# Designing a minibinder for cardiac myosin-binding protein C

The target is cardiac-type myosin-binding protein C.

Target sequence: MHHHHHHSSMDDPIGLFVMRPQDGEVTVGGSITFSARVAGASLLKPPVVKWFKGKWVDLSSKVGQHLQLHDSYDRASKVYLFELHITDAQPAFTGGYRCEVSTKDKFDCSNFNLTVHEAM

Starting binder: MSPQDAMILARFLELREEMRRRGAQSDENDRLFIELLRALRRGDSRAAIRIYQEMRERVREVAPEEDFI

Backbone model:
């Protein structure tokens, strides 16, 4: 009777995110940070995160002037924080992004959008 | 098929199409697809994730520079 419920959610026992990246807006030249949180209490090893623009642009190869990645772990709450920092935003950065998180036996992903507005 | 397995399969198929678009189809990529289907059929999530990650790395290695912009 329950076969039609195949959705990822905060309550899904397969899901990895306790906080998903949210859509964001920034003005050209501005900065914005996207964040994901993953509960680590039940994990044997740190999860692996990958950030993408569109389908295939692996942002780890684009770290530099406009983009930084940061990972941290809060030992008290046992929560991993993964951050994508964009600085000096350009109009071409507008579009869809994806955060993929995996362990040896679990996989999840979350899509989000960035809109870069021209200066008024 | 579980939501996780469906997600892995969908992402793998997108990578396979990207390899085709880059002109980088190969027998090994086709073998990875067959191995993925076998892993999914037997419910082997660890193997399915490993196979997906391998394909993802292969796509990165072929004409890897798309502009961020």
């Amino acid at each position: 009777m329950h076969h039609h419920h195949h959705h990822s959610s905060m309550d899904d026992p397969i899901g990895l995110f306790v906080m998903r990246p949210q859509d964001g807006e920034v003005t050209v030249g501005g900065s914005i940070t996207f964040s994901a949180r993953v509960a680590g209490a039940s994990l044997l090893k740190p999860p692996v995160v990958k950030w993408f623009k569109g389908k295939w642009v692996d942002l780890s190869s684009k770290v530099g002037q406009h983009l930084q990645l940061h990972d941290s772990y809060d030992r008290a709450s046992k929560v991993y924080l993964f951050e994508l920092h964009i600085t000096d935003a350009q109009p071409a950065f507008t579009g869809g992004y994806r955060c993929e998180v995996s362990t040896k036996d679990k996989f999840d992903c979350s899509n989000f959008n960035l809109t870069v507005h021209e200066a008024m | 098929m579980s939501p996780q397995d469906a997600m892995i399969l969908a992402r793998f198929l997108e990578l396979r199409e990207e390899m085709r678009r880059r002109g980088a189809q190969s027998d090994e990529n086709d073998r990875l697809f067959i191995e993925l289907l076998r892993a999914l059929r037997r419910g082997d999530s660890r193997a399915a994730i490993r196979i997906y990650q391998e394909m993802r790395e292969r796509v990165r290695e072929v004409a890897p520079e798309e502009d961020f912009i």

All structures, and all verdicts on whether a swap strengthens, weakens or maintains binding, come from computation rather than measurement.

## Variant 1

Problem: The starting binder is the first working design. Its E18 hydrogen-bonds to target W56, R60 forms a salt bridge with target D58, and E66 hydrogen-bonds through its backbone to target K62. What does E18M/R60E/E66F do?

Solution: Computed binding goes down sharply, and no reliable bound structure emerges. Placing a negative charge near target D58 could contribute, but the swaps cannot be separated.

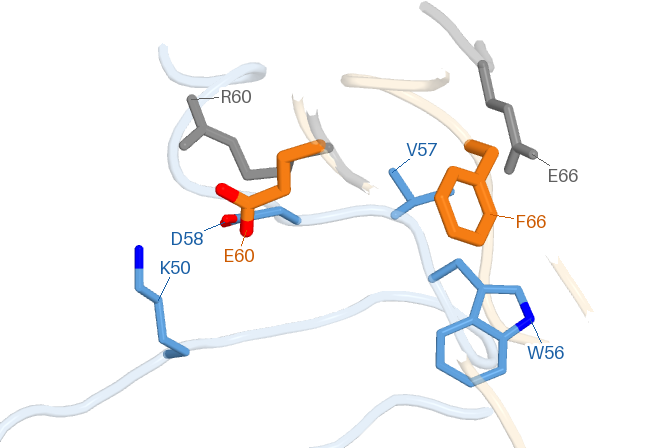
E66F and R60E, overlaid on the earlier pose near target W56 and D58, with old side chains gray, new ones orange and target residues blue. In every panel, a dashed line is a polar contact in that particular model; only those that persist from model to model count as bonds in the text.

## Variant 2

Problem: Binder S45 grazes target K104 and D105. Y52 hydrogen-bonds to target E100 and lies against F107, while R56 pairs with that same glutamate and touches target F52. How does S45F/Y52W/R56Y fare?

Solution: It comes out behind in the prediction. F45 reaches target D105 through F107, W52 touches target K50 and F107, and Y56 hydrogen-bonds to target D58. The added packing probably cannot repay the loss of both polar links to E100.

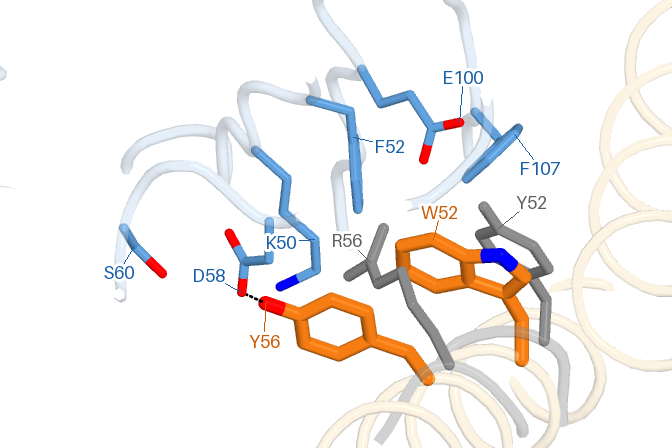
R56Y and Y52W among target K50, F52, D58, E100 and F107.

## Variant 3

Problem: Binder R11 rests on target F107 and R98, despite sharing the latter's charge. D67 has no lasting contact. What follows from R11K/D67I?

Solution: Predicted affinity holds about level, and the working design stays. K11 gives up the packing but remains near target R98. I67 meets target V57 and K62, while binder F68 loses several contacts, so gains and losses may cancel.

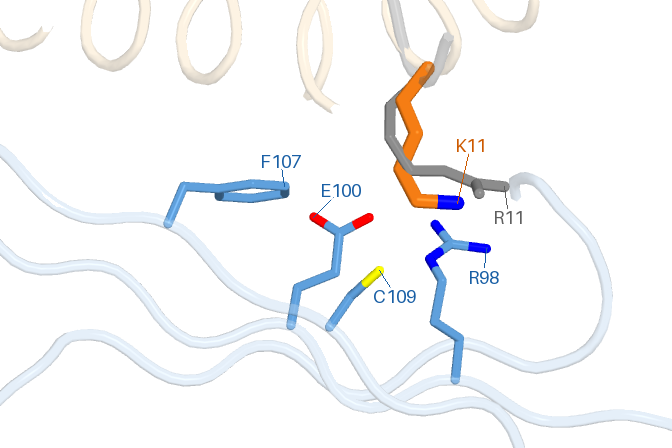
R11K beside target R98 and F107.

## Variant 4

Problem: Binder Q4 hydrogen-bonds to the backbone of target D105 and F107, and I49 nestles against target D105, K106 and F107. What is the effect of Q4L/I49A?

Solution: The pair is predicted to be very harmful, leaving no trustworthy pose. Leucine's side chain cannot hydrogen-bond and alanine fills less space than isoleucine, so either swap could loosen the hold on this loop.

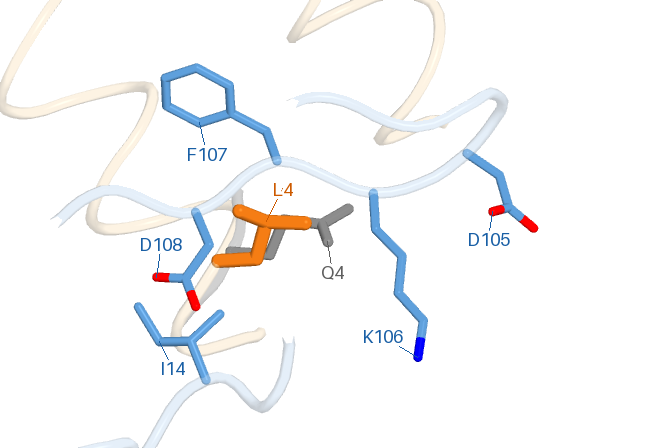
Q4L next to target D105, K106 and F107.

## Variant 5

Problem: Binder I49 covers target D105 through F107, and the backbone of E66 bonds to target K62. Where does I49Q/E66W land?

Solution: It lands far behind in the prediction, with no dependable placement on the target. A polar amide may suit F107's ring poorly, though the bulky W66 could also be responsible.

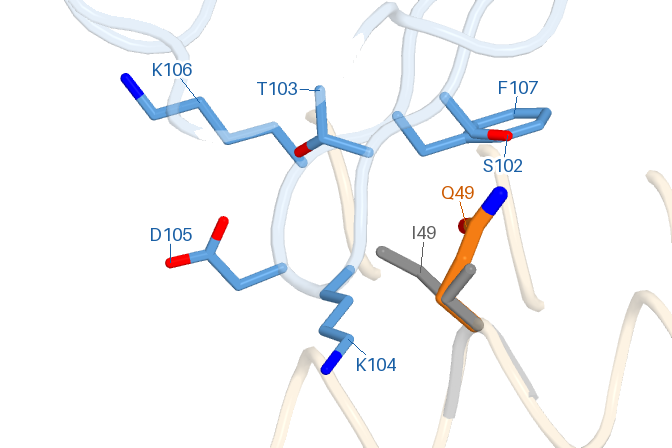
I49Q, superimposed on the earlier pose beside target D105, K106 and F107.

## Variant 6

Problem: Binder P3 has no regular partner, M7 lies along target F107, D108 and C109, and S45 skims target K104 and D105. What happens with P3T/M7Y/S45Y?

Solution: Predicted affinity falls steeply, and the binding mode is uncertain. A rigid tyrosine ring may not fit where flexible methionine does, but the other swaps remain suspects.

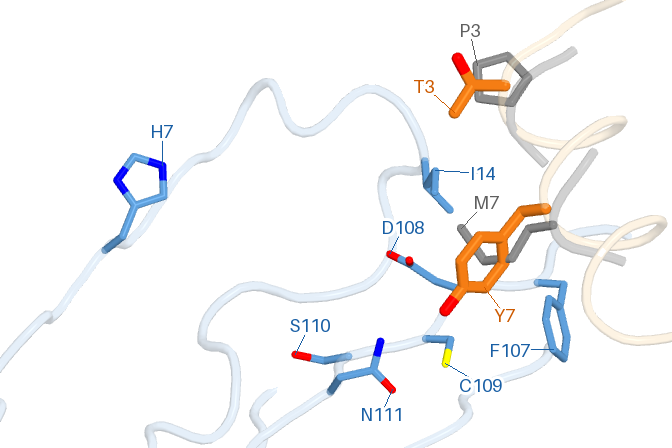
M7Y and P3T near target I14, F107, D108 and C109.

## Variant 7

Problem: Binder I49 contacts target D105 through F107, while E65 only brushes target K62. How does I49V/E65N compare?

Solution: Computed binding goes down. V49 keeps target D105 and K106 but misses F107, and binder Q4 loses its hydrogen bonds to the target backbone. N65 still just brushes K62, which suggests that the shorter side chain at 49 is the cause.

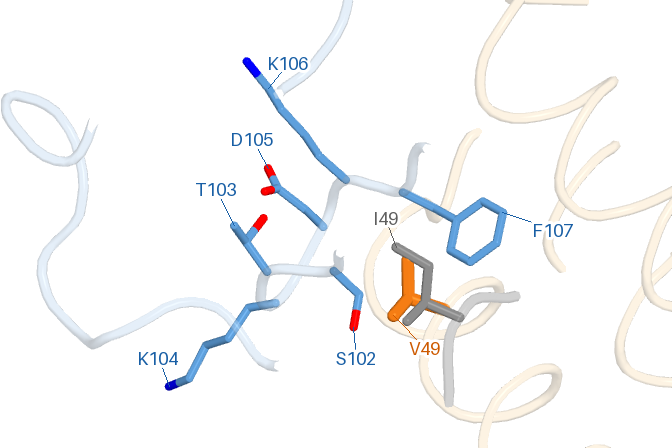
I49V alongside target D105, K106 and F107.

## Variant 8

Problem: Binder P3 is essentially free, E18 hydrogen-bonds to target W56, and R56 engages target F52 and E100. What comes of P3L/E18R/R56K?

Solution: The swaps are predicted to diminish binding. The binder adopts a different pose, with K56 pairing with target D12 near the like-charged R20, while L3 and R18 find no steady partners. Losing the links to W56 and E100 may destabilize the original arrangement.

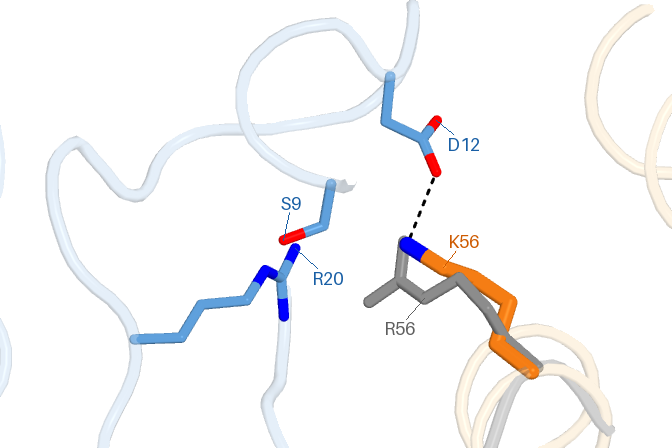
R56K near target D12 and R20, with the old binder overlaid on the new pose.

## Variant 9

Problem: Binder V59 makes no sustained contact, and R60 forms a salt bridge with target D58. What does V59A/R60S do?

Solution: Predicted affinity rises, and this becomes the working design. A59 now touches target W56, S60 has no steady partner, and binder E14 gains a salt bridge with target R98. Smaller side chains may let the third helix settle closer to W56, outweighing the lost D58 bridge.

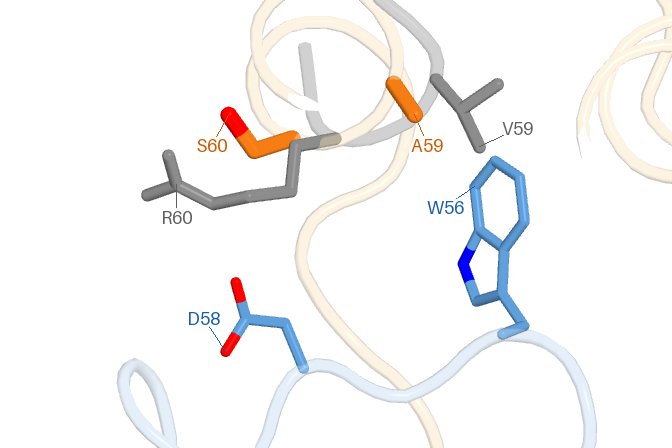
R60S and V59A near target W56 and D58.

## Variant 10

Problem: Binder L15 leans on target W56, R46 touches target D105 and the like-charged K104, and Q53 hydrogen-bonds to target S102. How does L15A/R46A/Q53K fare?

Solution: It comes out ahead in the prediction and takes over as the working design. A15 still touches W56, A46 touches K104, and K53 keeps the S102 bond. Binder Y52 and R56 now reach target W56 too. Less repulsion and more room for the tryptophan are plausible reasons, though no single swap can be credited.

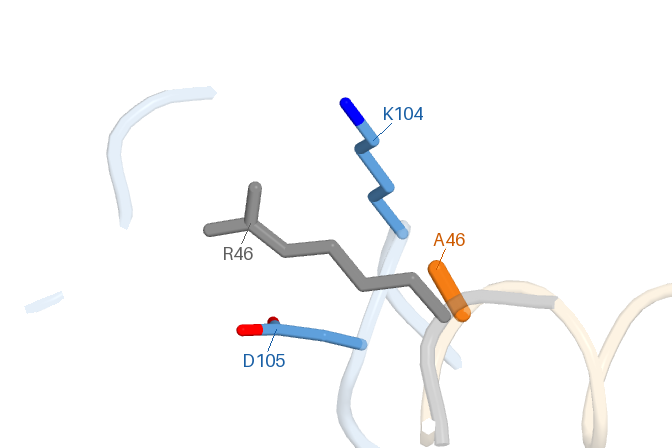
R46A beside target K104 and D105.

## Variant 11

Problem: Binder R21 has no stable contact. R56 lies against target F52 and W56 and pairs with E100. What follows from R21I/R56K?

Solution: Computed binding goes down a long way. K56 retains target F52 and the salt bridge but loses W56, binder E66 loses its bridge to target K53, and I21 stays unengaged. Arginine's flat guanidinium group may suit this aromatic site better, although these changes hardly explain so large a drop.

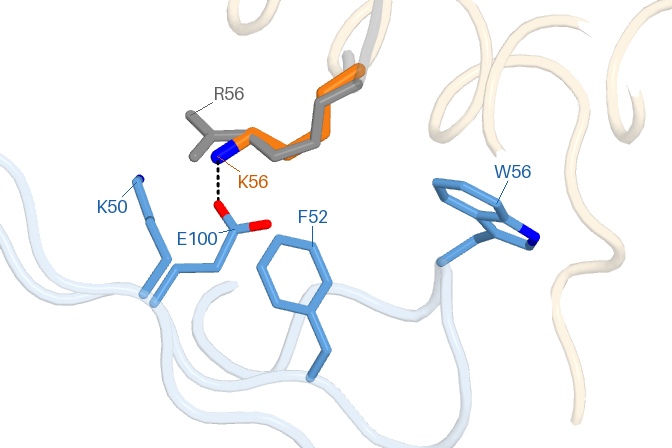
R56K among target F52, W56 and E100.

## Variant 12

Problem: Binder I49 sits on target D105 through F107, E65 now pairs with target K62, and F68 fills a patch of target K53, L59, L67, F93 and Y97. What is the effect of I49T/E65L/F68Q?

Solution: The combination is predicted to diminish binding greatly. T49 keeps only F107, L65 loses the salt bridge, and Q68 merely skims the patch. Polar side chains at two largely hydrophobic sites probably account for much of the loss.

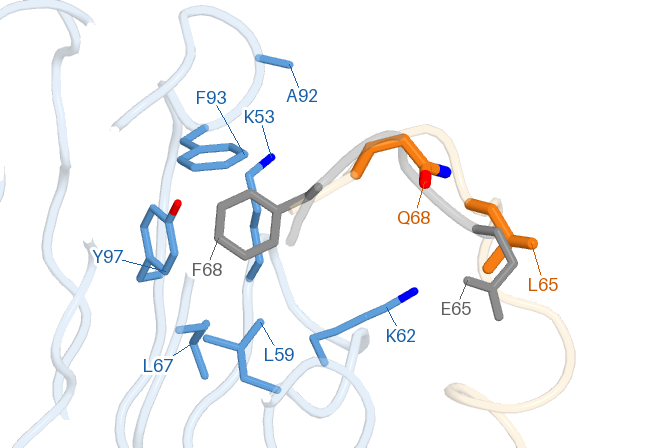
F68Q and E65L near target K53, L59, K62, L67 and F93.

## Variant 13

Problem: Binder A46 touches target K104, while Y52 contacts target W56 and F107 and hydrogen-bonds to E100. Where does A46L/Y52W land?

Solution: Predicted affinity falls heavily. L46 still touches K104 and W52 keeps both aromatic neighbors, but the E100 bond disappears and binder R11 leaves target F107. The larger side chains may crowd the interface.

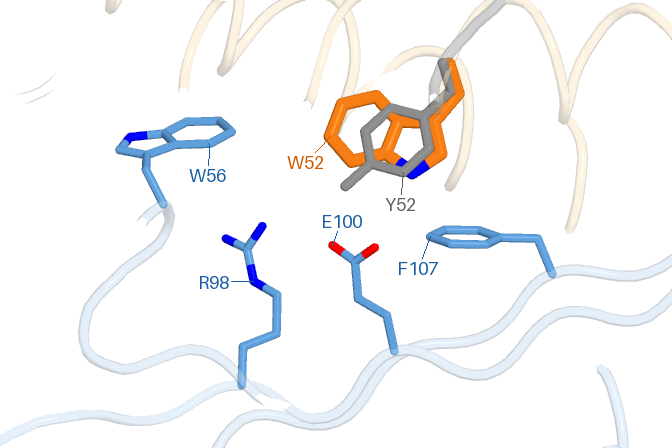
Y52W amid target W56, E100 and F107.

## Variant 14

Problem: Binder E18 rests on target W56, and Y52 spans target W56, E100 and F107. What happens with E18Q/Y52M?

Solution: The pair is predicted to be harmless but no improvement, so the working design stands. Q18 keeps W56, M52 keeps only F107, and binder E14 and R21 make new contacts with target W56. The E100 hydrogen bond thus seems dispensable, at least with these gains.

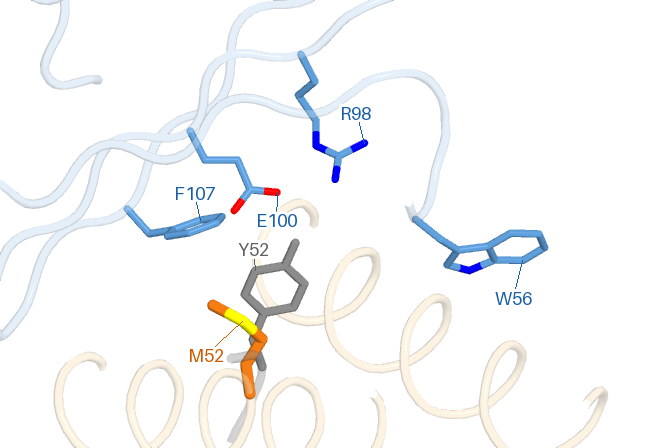
Y52M near target W56, E100 and F107.

## Variant 15

Problem: In the binder's tail, A63 touches target W56, F68 occupies the patch around target L59 and F93, and I69 meets target K62, H66 and L67. How does A63L/F68L/I69L compare?

Solution: Computed binding is about unchanged, and the swaps are not kept. L63 holds target W56, L68 holds target K53, L59 and F93, and L69 holds target K62 and H66. Leucine apparently supplies enough hydrophobic surface here.

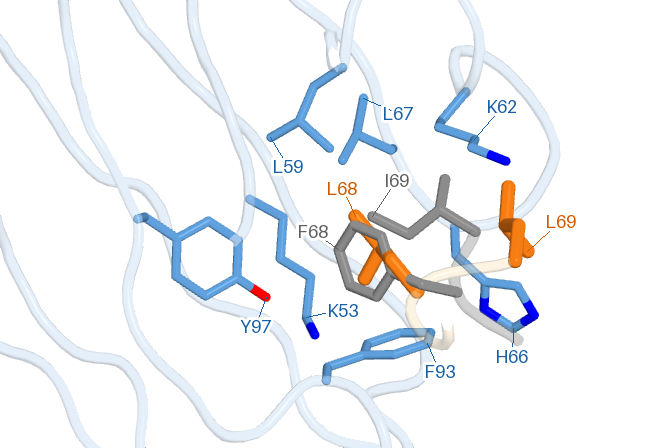
F68L and I69L against target L59, K62, H66 and F93.

## Variant 16

Problem: Binder Y52 lies among target W56, E100 and F107, and F68 covers the target's L59 and F93 patch. What comes of Y52D/F68L?

Solution: This variant comes out behind in the prediction. D52 has no lasting contact, L68 only grazes the patch, and binder M7 and I8 lose packing. Since variant 15 tolerates F68L, the likelier cause is the short aspartate, which matches target E100 in charge.

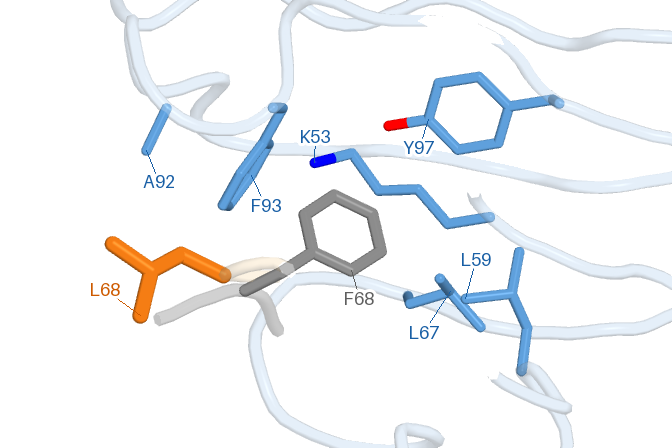
F68L near target K53, L59 and F93.

## Variant 17

Problem: Binder R11 touches target F107 and C109 close to the like-charged R98, and binder K53 hydrogen-bonds to target S102. What does R11Q/K53H do?

Solution: Predicted affinity falls. Q11 gains a hydrogen bond to R98 and H53 keeps the one to S102, both seemingly favorable. Binder A15 and Y52 lose target W56, but the contacts offer no clear explanation.

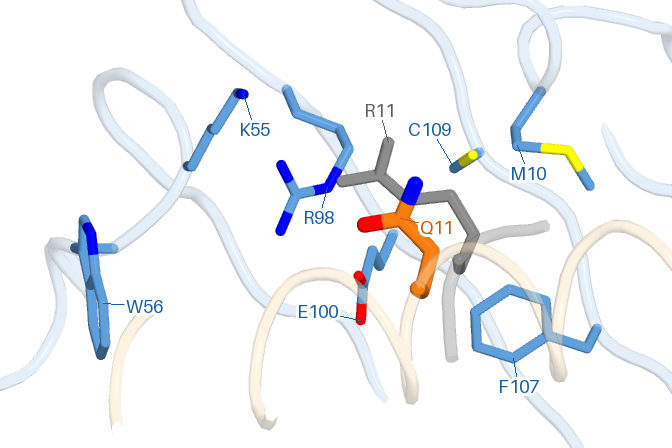
R11Q beside target R98, F107 and C109.

## Variant 18

Problem: Binder I49 and Y52 both press on target F107, Y52 also bonds to target E100, and binder K53 bonds to target S102. How does I49H/Y52W/K53Q fare?

Solution: Computed binding goes down drastically, with no credible complex. Glutamine already serves at 53 in the starting binder, so suspicion falls on the new rings, which may fit poorly around F107.

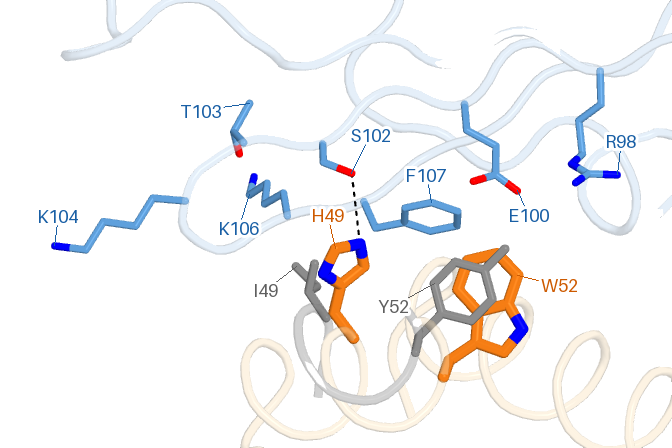
I49H and Y52W near target E100, K106 and F107.

## Variant 19

Problem: Binder R11 contacts target F107 and C109, I49 lines target D105 through F107, and E66 pairs with target K53. What follows from R11K/I49N/E66Y?

Solution: The swaps are predicted to be severely harmful, and no well-defined pose results. Variant 3 tolerates R11K in the starting binder, pointing instead to polar N49 or the removal of E66's charge.

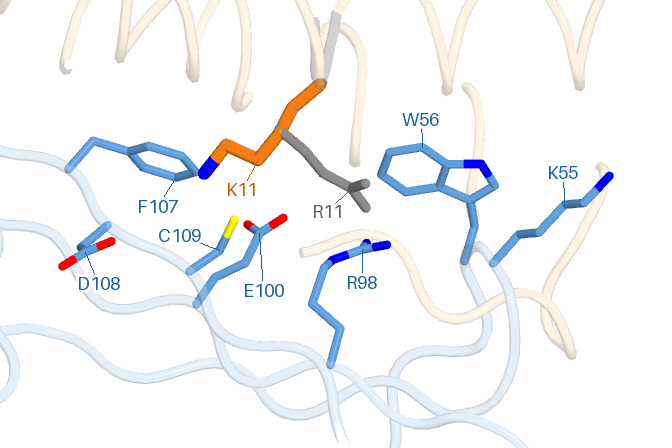
R11K, overlaid on the earlier pose near target R98, F107 and C109.

## What this target wants

The best design overall is variant 10, which carries L15A/R46A/Q53K/V59A/R60S. It comes out far ahead of the start in the prediction, and its interface is modelled with confidence.

Final binder: MSPQDAMILARFLEAREEMRRRGAQSDENDRLFIELLRALRRGDSAAAIRIYKEMRERASEVAPEEDFI

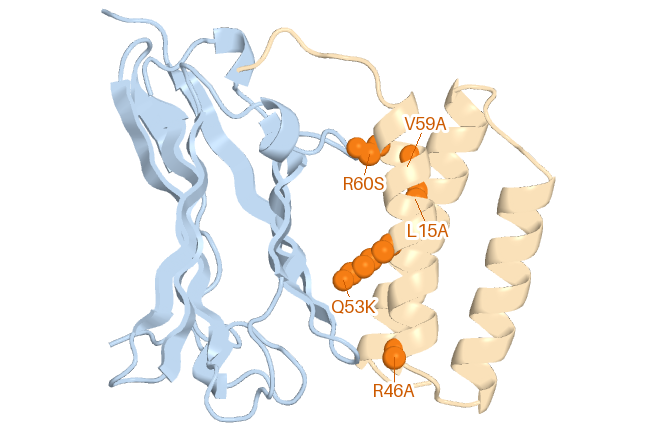
The final complex, with the target pale blue, the binder pale orange and side chains that differ from the start as orange spheres.

The predictions favor a close fit around two target aromatics, F107 and W56. At F107, binder M7, I8, R11, I49 and Y52 supply packing, while Q4's amide bonds to the target backbone. Isoleucine looks best at 49, since every variant with a smaller or more polar residue there falls behind, though always alongside other swaps.

Around target W56, the predictions favor small residues at binder positions 15, 59 and 60, with arginine at 56 also reaching target E100. Position 52 suits tyrosine or methionine. Alanine at 46 avoids a positive charge beside target K104, and lysine or glutamine at 53 can hydrogen-bond to target S102. The binder's tail does well with hydrophobic residues at 68 and 69, and with E65 and E66 pairing with target lysines.

The predictions argue against tryptophan or aspartate at binder position 52, lysine or tyrosine at 56, aromatics at 66 and glutamine at 68. Because every variant combines swaps, each of these preferences remains an inference.